The site at the center of this story features a phenylalanine on a beta strand, with tyrosines nearby and a glycine-rich loop just beyond. It belongs to an ArnR1-like winged helix-turn-helix domain-containing protein from Candidatus Thorarchaeota.

Target sequence: MDFILQPSVWGILMELKWGDRFERDLIEKIPQEGIAFDEIRDRLLELGLVYRFRGGQNSPYLCLTDKGQLLMDRLIQAQDILDSDDSI

Starting binder, a 63-residue miniprotein: GPSIAEVFAALKEMLRGVKRNESEEELRRKAEELVRFARANGEEDYTEEEALEIARQFRRNAQ

Here is the predicted structure of the unmutated complex.
């Protein structure tokens, strides 16, 4: 859980929740400081949260697995609860 | 023609049925199918190795 909640990792997963993305577009949206994008991507692959199409010069492309989609659905719901005045 | 994103979305749908116990032979046949589709839709330099790599990812992540 701690890994997923890091701002750069959360940002990548939020982007992927709303659509598949080229890695080059995701790299532009994360801070230059902190965990390197390649490390984040490799951990997401290891956790089974993303698929990676193509590689090398052919513009790698990421999308959420079913597990990744379910995880983000639940986390967004939890965040909505925290942001809501209605706790029921 | 379809965009690059649309092509990859279609490849994802072609891979949804891959099971954890698929053999390498079955994955290679799937990879050939992916290559034919991708090349027919504008990704002319898509390779069987790239297709096999993603098919293995789907197998690894299958229920």
């Amino acid at each position: 859980m701690d890994f997923i909640l890091q701002p750069s990792v959360w940002g990548i997963l939020m982007e992927l929740k709303w659509g598949d993305r080229f890695e080059r577009d995701l790299i532009e949206k994360i801070p230059q400081e902190g965990i390197a994008f390649d490390e984040i991507r490799d951990r997401l692959l290891e956790l089974g949260l993303v698929y990676r199409f193509r590689g090398g010069q052919n513009s790698p492309y990421l999308c959420l697995t079913d597990k990744g989609q379910l995880l983000m659905d639940r986390l967004i719901q939890a965040q909505d609860i925290l942001d809501s005045d209605d706790s029921i | 023609g379809p965009s690059i994103a649309e092509v990859f979305a279609a490849l994802k749908e072609m891979l949804r049925g891959v099971k954890r116990n698929e053999s390498e032979e079955e994955l290679r046949r799937k990879a050939e199918e992916l290559v034919r589709f991708a090349r027919a839709n504008g990704e002319e330099d898509y390779t069987e190795e790239e297709a096999l790599e993603i098919a293995r990812q789907f197998r690894r992540n299958a229920q």

That phenylalanine is the target's Phe53, and the binder initially meets it with Phe8 and Leu11 from helix 1 and Ile54 from helix 3. Every structure and binding outcome here comes from computation, with no experimental measurement behind it.

Each variant is built on the incumbent, the best design so far, and compared with it. Target residues are always labeled as such; all others are the binder's.

## Lys12, Leu15 and Glu50

The first variant changes Lys12 to Phe, Leu15 to Trp and Glu50 to Gln. Lys12 forms a salt bridge with target Asp20, Glu50 forms one with target Arg54, and Leu15 has no steady contact. The combination makes predicted binding much weaker, and the binder finds no reliable placement. Lost charge pairs or added bulk could be responsible.

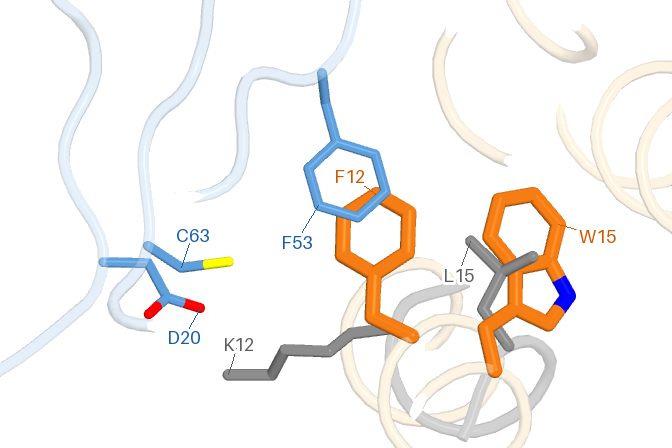
Lys12 to Phe and Leu15 to Trp, overlaid on the earlier pose near target Asp20, Phe53 and Cys63, with old side chains gray, new ones orange and target residues blue. Dashes in these pictures mark polar contacts in a single prediction; the text follows the consensus of the predictions, so the two can differ.

## Lys12

Lys12 to Val alone replaces the side chain that reaches target Asp20 and rests against target Cys63. The predicted result is a setback, with an uncertain pose. Valine is short and uncharged, so it probably cannot do both jobs.

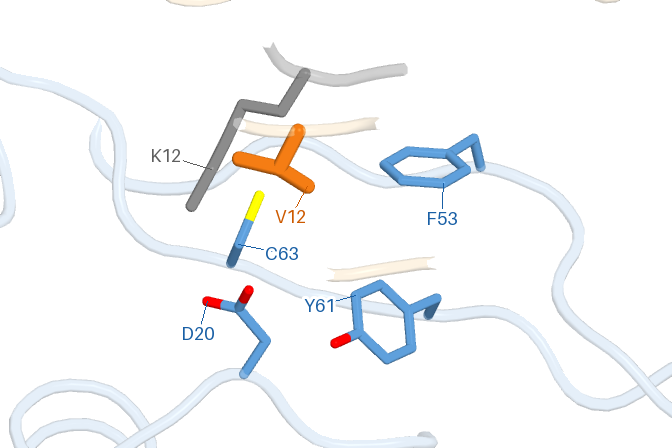
Lys12 to Val near target Asp20, Phe53 and Cys63.

## Leu15

Leu15 to Arg puts a charge at a helix 1 position with no steady target contact. It seems to diminish predicted affinity sharply, and no dependable pose emerges. Contacts don't explain this, though leucine may support the fold or the interface's hydrophobic edge.

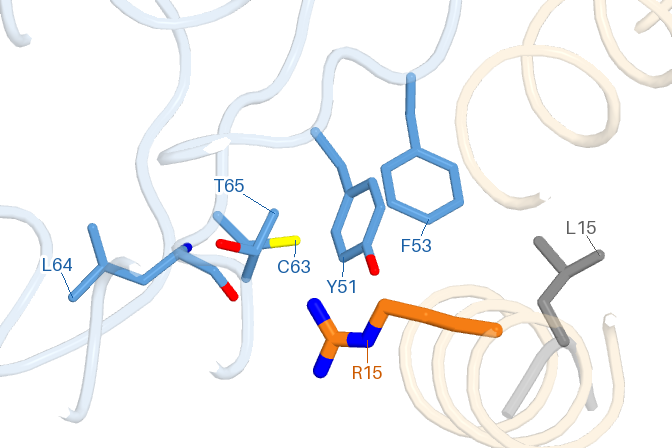
Leu15 to Arg, overlaid on the earlier pose near target Tyr51, Phe53 and Cys63.

## Gln57

Gln57, on helix 3, lies against target Tyr51 and hydrogen bonds to the backbone of target Arg52. Changing Gln57 to Arg greatly weakens modelled binding and leaves the pose unresolved. Glutamine's amide suits an exposed strand backbone, and arginine may be a poor substitute.

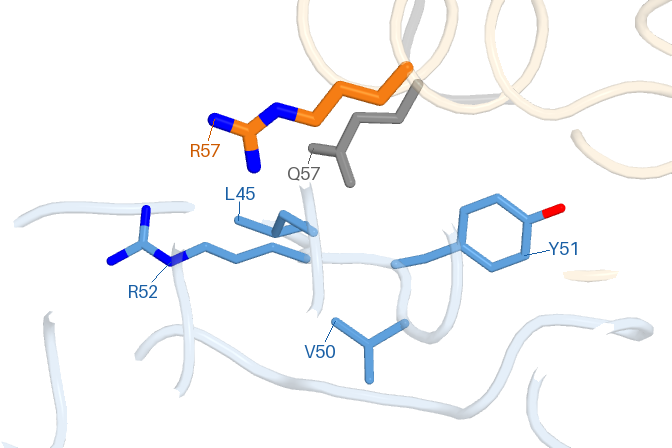
Gln57 to Arg, overlaid on the earlier pose near target Tyr51 and Arg52.

## Leu11, Asp45 and Glu50

Next come Leu11 to Pro, Asp45 to Gln and Glu50 to Asp. The originals respectively contact target Phe53, graze target Asn58 and pair with target Arg54. When these enter the incumbent, predicted binding is severely weakened, with no trustworthy pose. A helix-breaking proline is the natural suspect, though it isn't tested alone.

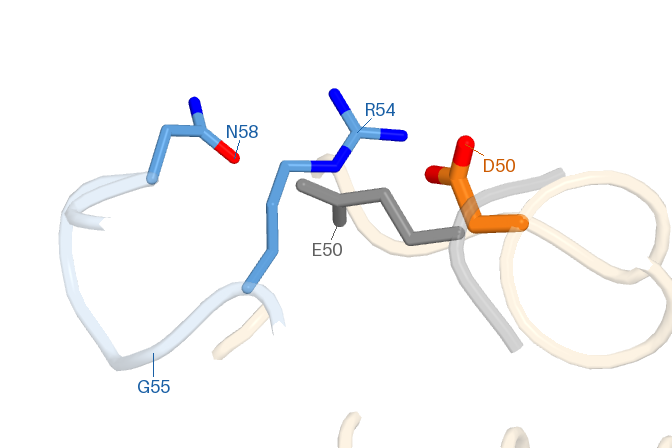
Glu50 to Asp near target Arg54, Gly55 and Asn58.

## Ile4, Phe8 and Glu53

This variant changes Ile4 to Glu, Phe8 to Tyr and Glu53 to Asp. Ile4 touches target Phe22, Phe8 sits against target Phe53 and Tyr61, and Glu53 has no steady partner. It is predicted to bind far better and becomes the incumbent.

Glu4 keeps the target Phe22 contact, Tyr8 adds target Gly55, Asp53 brushes target Arg52 and Arg54, and Asn61 gains target Thr65. More polar side chains may suit the target's loop, but the credit cannot be divided.

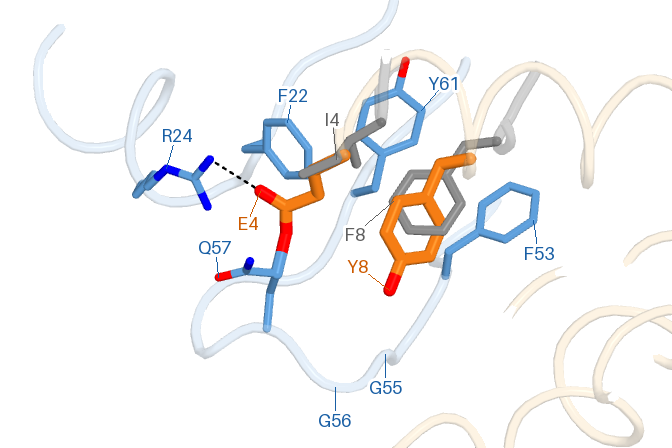
Phe8 to Tyr and Ile4 to Glu near target Phe22, Phe53, Gly55 and Tyr61.

## Leu11, Asn61 and Gln63

Leu11 to Ile, Asn61 to Gln and Gln63 to Ile come together. Leu11 meets target Phe53, Asn61 meets target Tyr51 and Thr65, and Gln63 has no regular contact. The set makes computed binding much weaker. Despite some new contacts, Ile11 only skims target Phe53 and Phe58 loses it, suggesting that looser packing around this ring is costly.

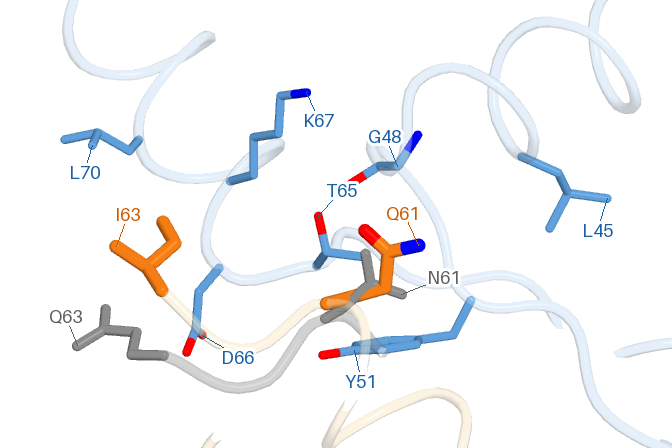
Asn61 to Gln and Gln63 to Ile near target Tyr51, Thr65 and Asp66.

## Gln63

Gln63 to Glu adds a charge at the binder's C-terminus, which has no steady hold on the target. The prediction is a neutral change, and the incumbent stays. Glutamate finds no partner either, which probably explains the indifference.

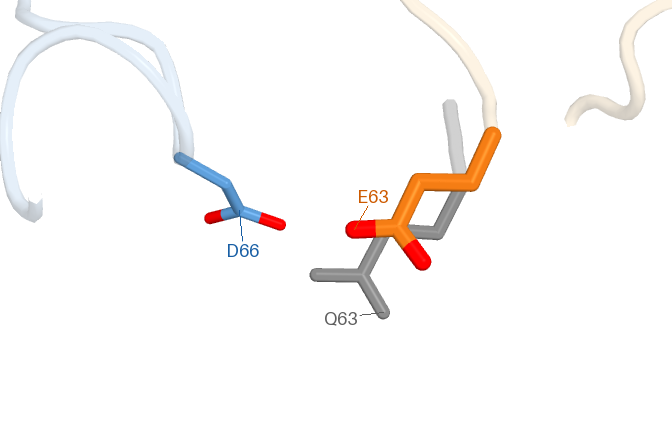
Gln63 to Glu near target Asp66.

## Lys12, Ile54 and Phe58

The substitutions are Lys12 to Asn, Ile54 to Phe and Phe58 to Met. Lys12 pairs with target Asp20, while the other two contact target Phe53. Together they seem to cut predicted affinity steeply, and the binder's placement becomes unclear. Removing the salt bridge while reshaping the hydrophobic center may be too much.

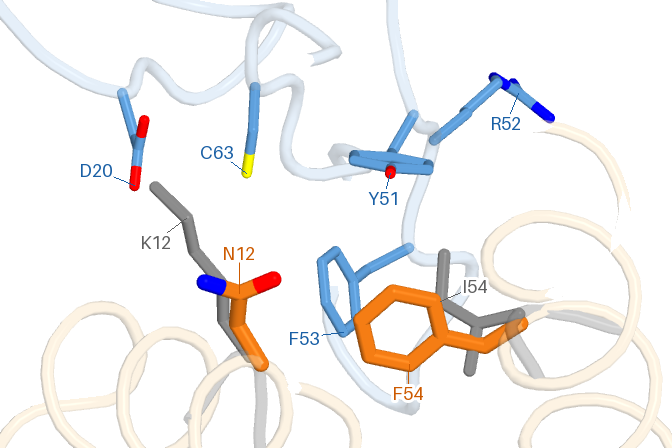
Lys12 to Asn and Ile54 to Phe, overlaid on the earlier pose near target Asp20 and Phe53.

## Ala9, Arg28 and Glu50

Here we have Ala9 to Arg, Arg28 to Glu and Glu50 to Ser. Of the originals, only Glu50 has a steady contact, with target Arg54. These changes strengthen modelled binding and are carried forward.

Arg9 lightly touches target Asp20 and Tyr61, and Glu28, on helix 2, makes no steady contact. Ser50 just brushes target Arg54, which now forms a salt bridge with Glu49. That new pairing, or a positive charge near target Asp20, could account for the gain.

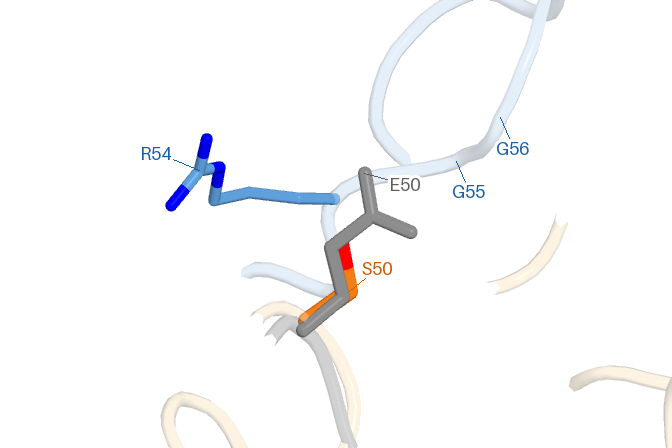
Glu50 to Ser near target Arg54, Gly55 and Gly56.

## Arg9, Tyr46 and Phe58

This variant takes Arg9 to Leu, Tyr46 to Trp and Phe58 to Leu. Arg9 grazes target Asp20 and Tyr61, Tyr46 grazes target Phe53 and Arg54, and Phe58 lies against target Tyr51 and Phe53. With these in the incumbent, predicted binding falls drastically and no convincing pose remains. Losing Phe58's ring is one plausible cause.

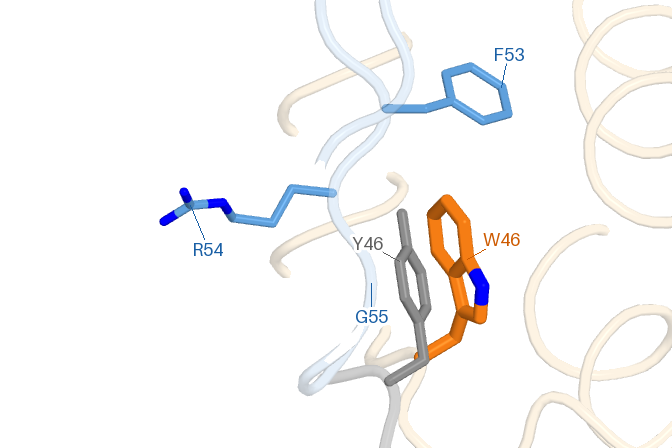
Tyr46 to Trp near target Phe53, Arg54 and Gly55.

## Glu4, Glu43 and Ile54

The changes are Glu4 to Ile, Glu43 to Asn and Ile54 to Met. Both glutamates hydrogen bond to target Asn58, Glu4 also pairs with target Arg24, and Ile54 touches target Tyr51 and Phe53. The variant is expected to bind much worse.

Ile4 retains only target Phe22, Asn43 has no steady contact, and Met54 keeps only target Phe53, which Leu11 and Leu15 both lose. Polar anchoring and central packing both appear to suffer.

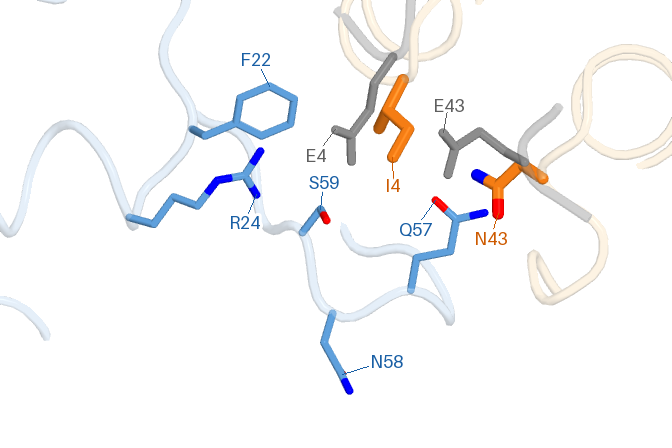
Glu4 to Ile and Glu43 to Asn near target Phe22, Arg24 and Asn58.

## Tyr8, Arg9 and Asp53

Tyr8 to Phe, Arg9 to Ala and Asp53 to Glu all restore starting residues. Tyr8 sits among target Phe22, Phe53 and Tyr61, while the others make only glancing contacts. Reverting makes predicted binding weaker. Phe8 keeps those aromatic neighbors, Ala9 loses touch, and Glu53 displaces Glu49 as the partner of target Arg54, so positions 9 and 53 look the likelier causes.

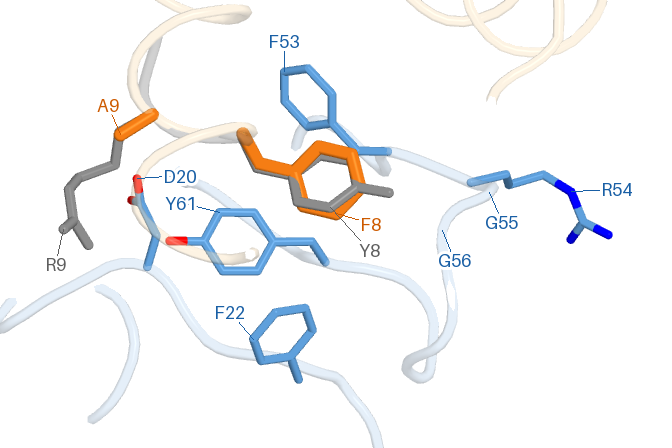
Tyr8 to Phe and Arg9 to Ala near target Asp20, Phe22, Phe53 and Tyr61.

## Glu4, Ile54 and Gln57

Now Glu4 goes to Asp, Ile54 to Val and Gln57 to Arg. Glu4 engages target Phe22, Arg24 and Asn58, Ile54 meets target Tyr51 and Phe53, and Gln57 bonds to the target Arg52 backbone. The computed verdict is a large setback.

Asp4 keeps only target Phe22, perhaps being too short for the rest, and Val54 keeps only target Phe53. Arg57 touches target Tyr51 but lacks the backbone bond, consistent with its earlier showing.

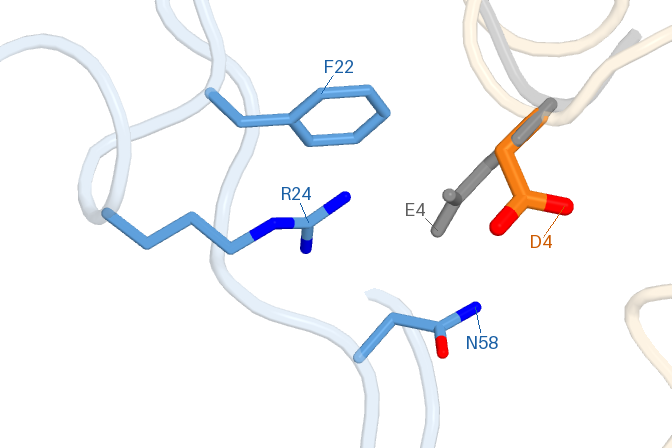
Glu4 to Asp near target Phe22, Arg24 and Asn58.

## Arg9, Leu15 and Phe58

This set is Arg9 to His, Leu15 to Ile and Phe58 to Asp. Arg9 skims target Asp20 and Tyr61, and both Leu15 and Phe58 touch target Phe53 in this incumbent. Predicted affinity seems to drop heavily, with no settled pose. Aspartate would place a charge against aromatic rings, a likely penalty.

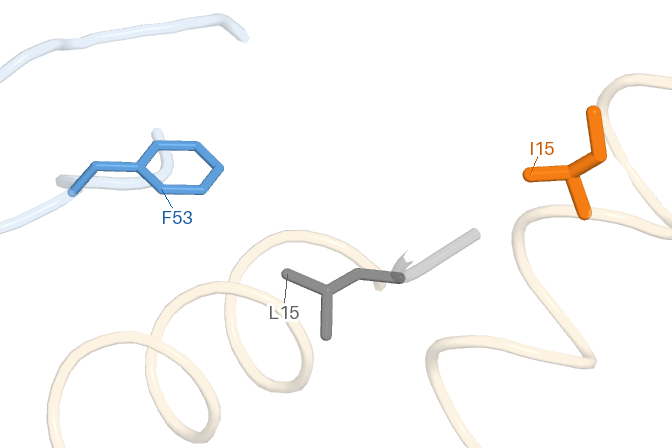
Leu15 to Ile, overlaid on the earlier pose near target Phe53.

## Glu43

Glu43, in a binder loop, hydrogen bonds to target Asn58. Changing Glu43 to Met strengthens predicted binding and gives a new incumbent.

Met43 only brushes target Gly55 and Gly56, but Glu4 gains contact with target Gly56 and a hydrogen bond to the target Ser59 backbone. Removing a competing carboxylate may let the loop settle around Glu4. The gain comes even though Glu49's salt bridge and Leu15's contact disappear.

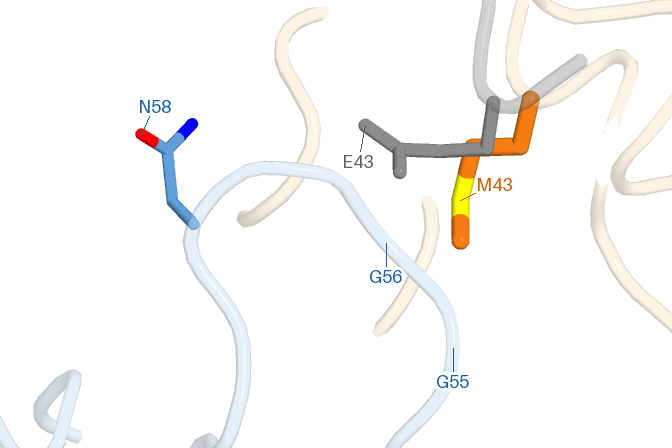
Glu43 to Met near target Gly55, Gly56 and Asn58.

## Ala5, Tyr8 and Ile54

This variant combines Ala5 to Tyr, Tyr8 to Phe and Ile54 to Leu. Ala5 tucks against target Phe22 and Tyr61, Tyr8 joins the aromatic cluster and hydrogen bonds to target Gly56 and Ser59, and Ile54 contacts target Phe53. Once they are introduced, modelled binding is greatly weakened.

Leu54 keeps its contact, but Tyr5 turns to target Asp20, Phe8 loses target Phe22, and Glu4 loses backbone bonds to the loop. A bulky residue at position 5 may push helix 1 out of place.

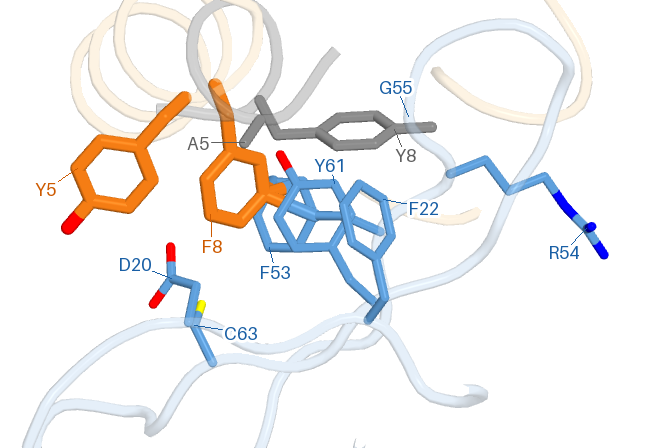
Tyr8 to Phe and Ala5 to Tyr near target Asp20, Phe22 and Tyr61.

## Tyr8, Lys19 and Ile54

Tyr8 to Phe now accompanies Lys19 to Gln and Ile54 to Val. Tyr8 and Ile54 both touch target Phe53, while Lys19 has no steady contact. The variant is predicted to bind about equally, so the incumbent stands. Phe8 keeps the aromatic cluster, Val54 still reaches target Phe53, and Arg9 gains a hydrogen bond to target Tyr61. The preserved packing is probably enough.

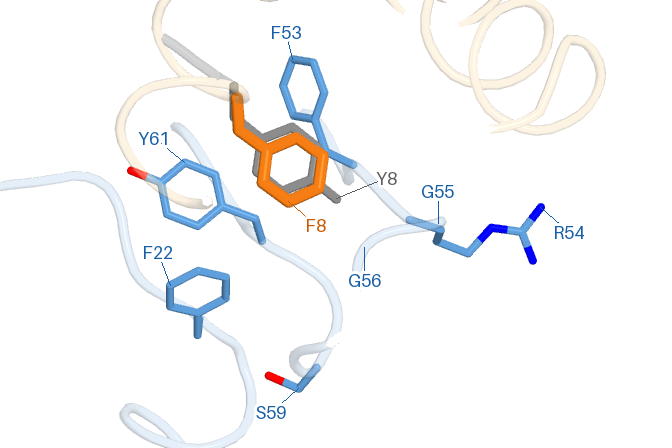
Tyr8 to Phe near target Phe22, Phe53 and Tyr61.

## Tyr8

Tyr8 to Phe alone removes the hydroxyl that bonds to target Gly56 and Ser59. It makes predicted binding essentially no different, and Tyr8 stays. Phe8 holds the same aromatic neighbors, and Arg9 again bonds to target Tyr61. The ring apparently matters more than the hydroxyl, which suggests that Ala5 to Tyr or Ile54 to Leu caused the earlier large loss.

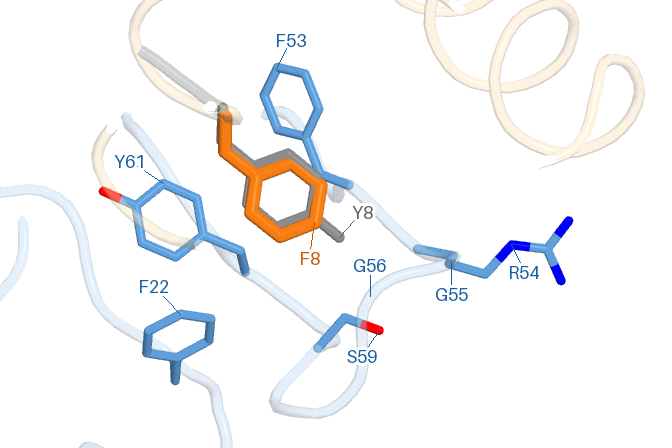
Tyr8 to Phe near target Phe53, Gly56, Ser59 and Tyr61.

## What this target wants

The best design is the Glu43 to Met variant, which also carries Glu4, Tyr8, Arg9, Glu28, Ser50 and Asp53. It is predicted to bind far better than the start, with a confidently modelled interface.

Final sequence: GPSEAEVYRALKEMLRGVKRNESEEELERKAEELVRFARANGMEDYTEESALDIARQFRRNAQ

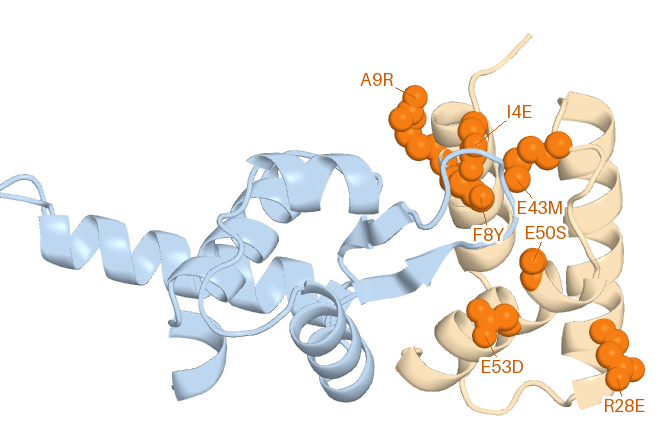
The final complex, with the target pale blue, the binder pale orange and side chains that differ from the start as orange spheres.

The predictions favor hydrophobic packing around target Phe53: Tyr or Phe at position 8, leucine at 11, isoleucine or possibly valine at 54, and phenylalanine at 58. Position 5 appears best kept small, against target Phe22 and Tyr61.

Around that center, they favor Glu4 hydrogen bonding to the target's Gln57 to Ser59 loop, Lys12 pairing with target Asp20, and Gln57 bonding to the target Arg52 backbone. Asn61 rests against target Tyr51 and Thr65, and methionine is preferred to glutamate at 43.

The clearest substitutions to avoid, each tested alone, are valine at 12 and arginine at 15 or 57. Proline in helix 1, bulk at 5, replacing Glu4 and losing the ring at 58 also look unfavorable in the predictions, though that evidence comes only from combined changes.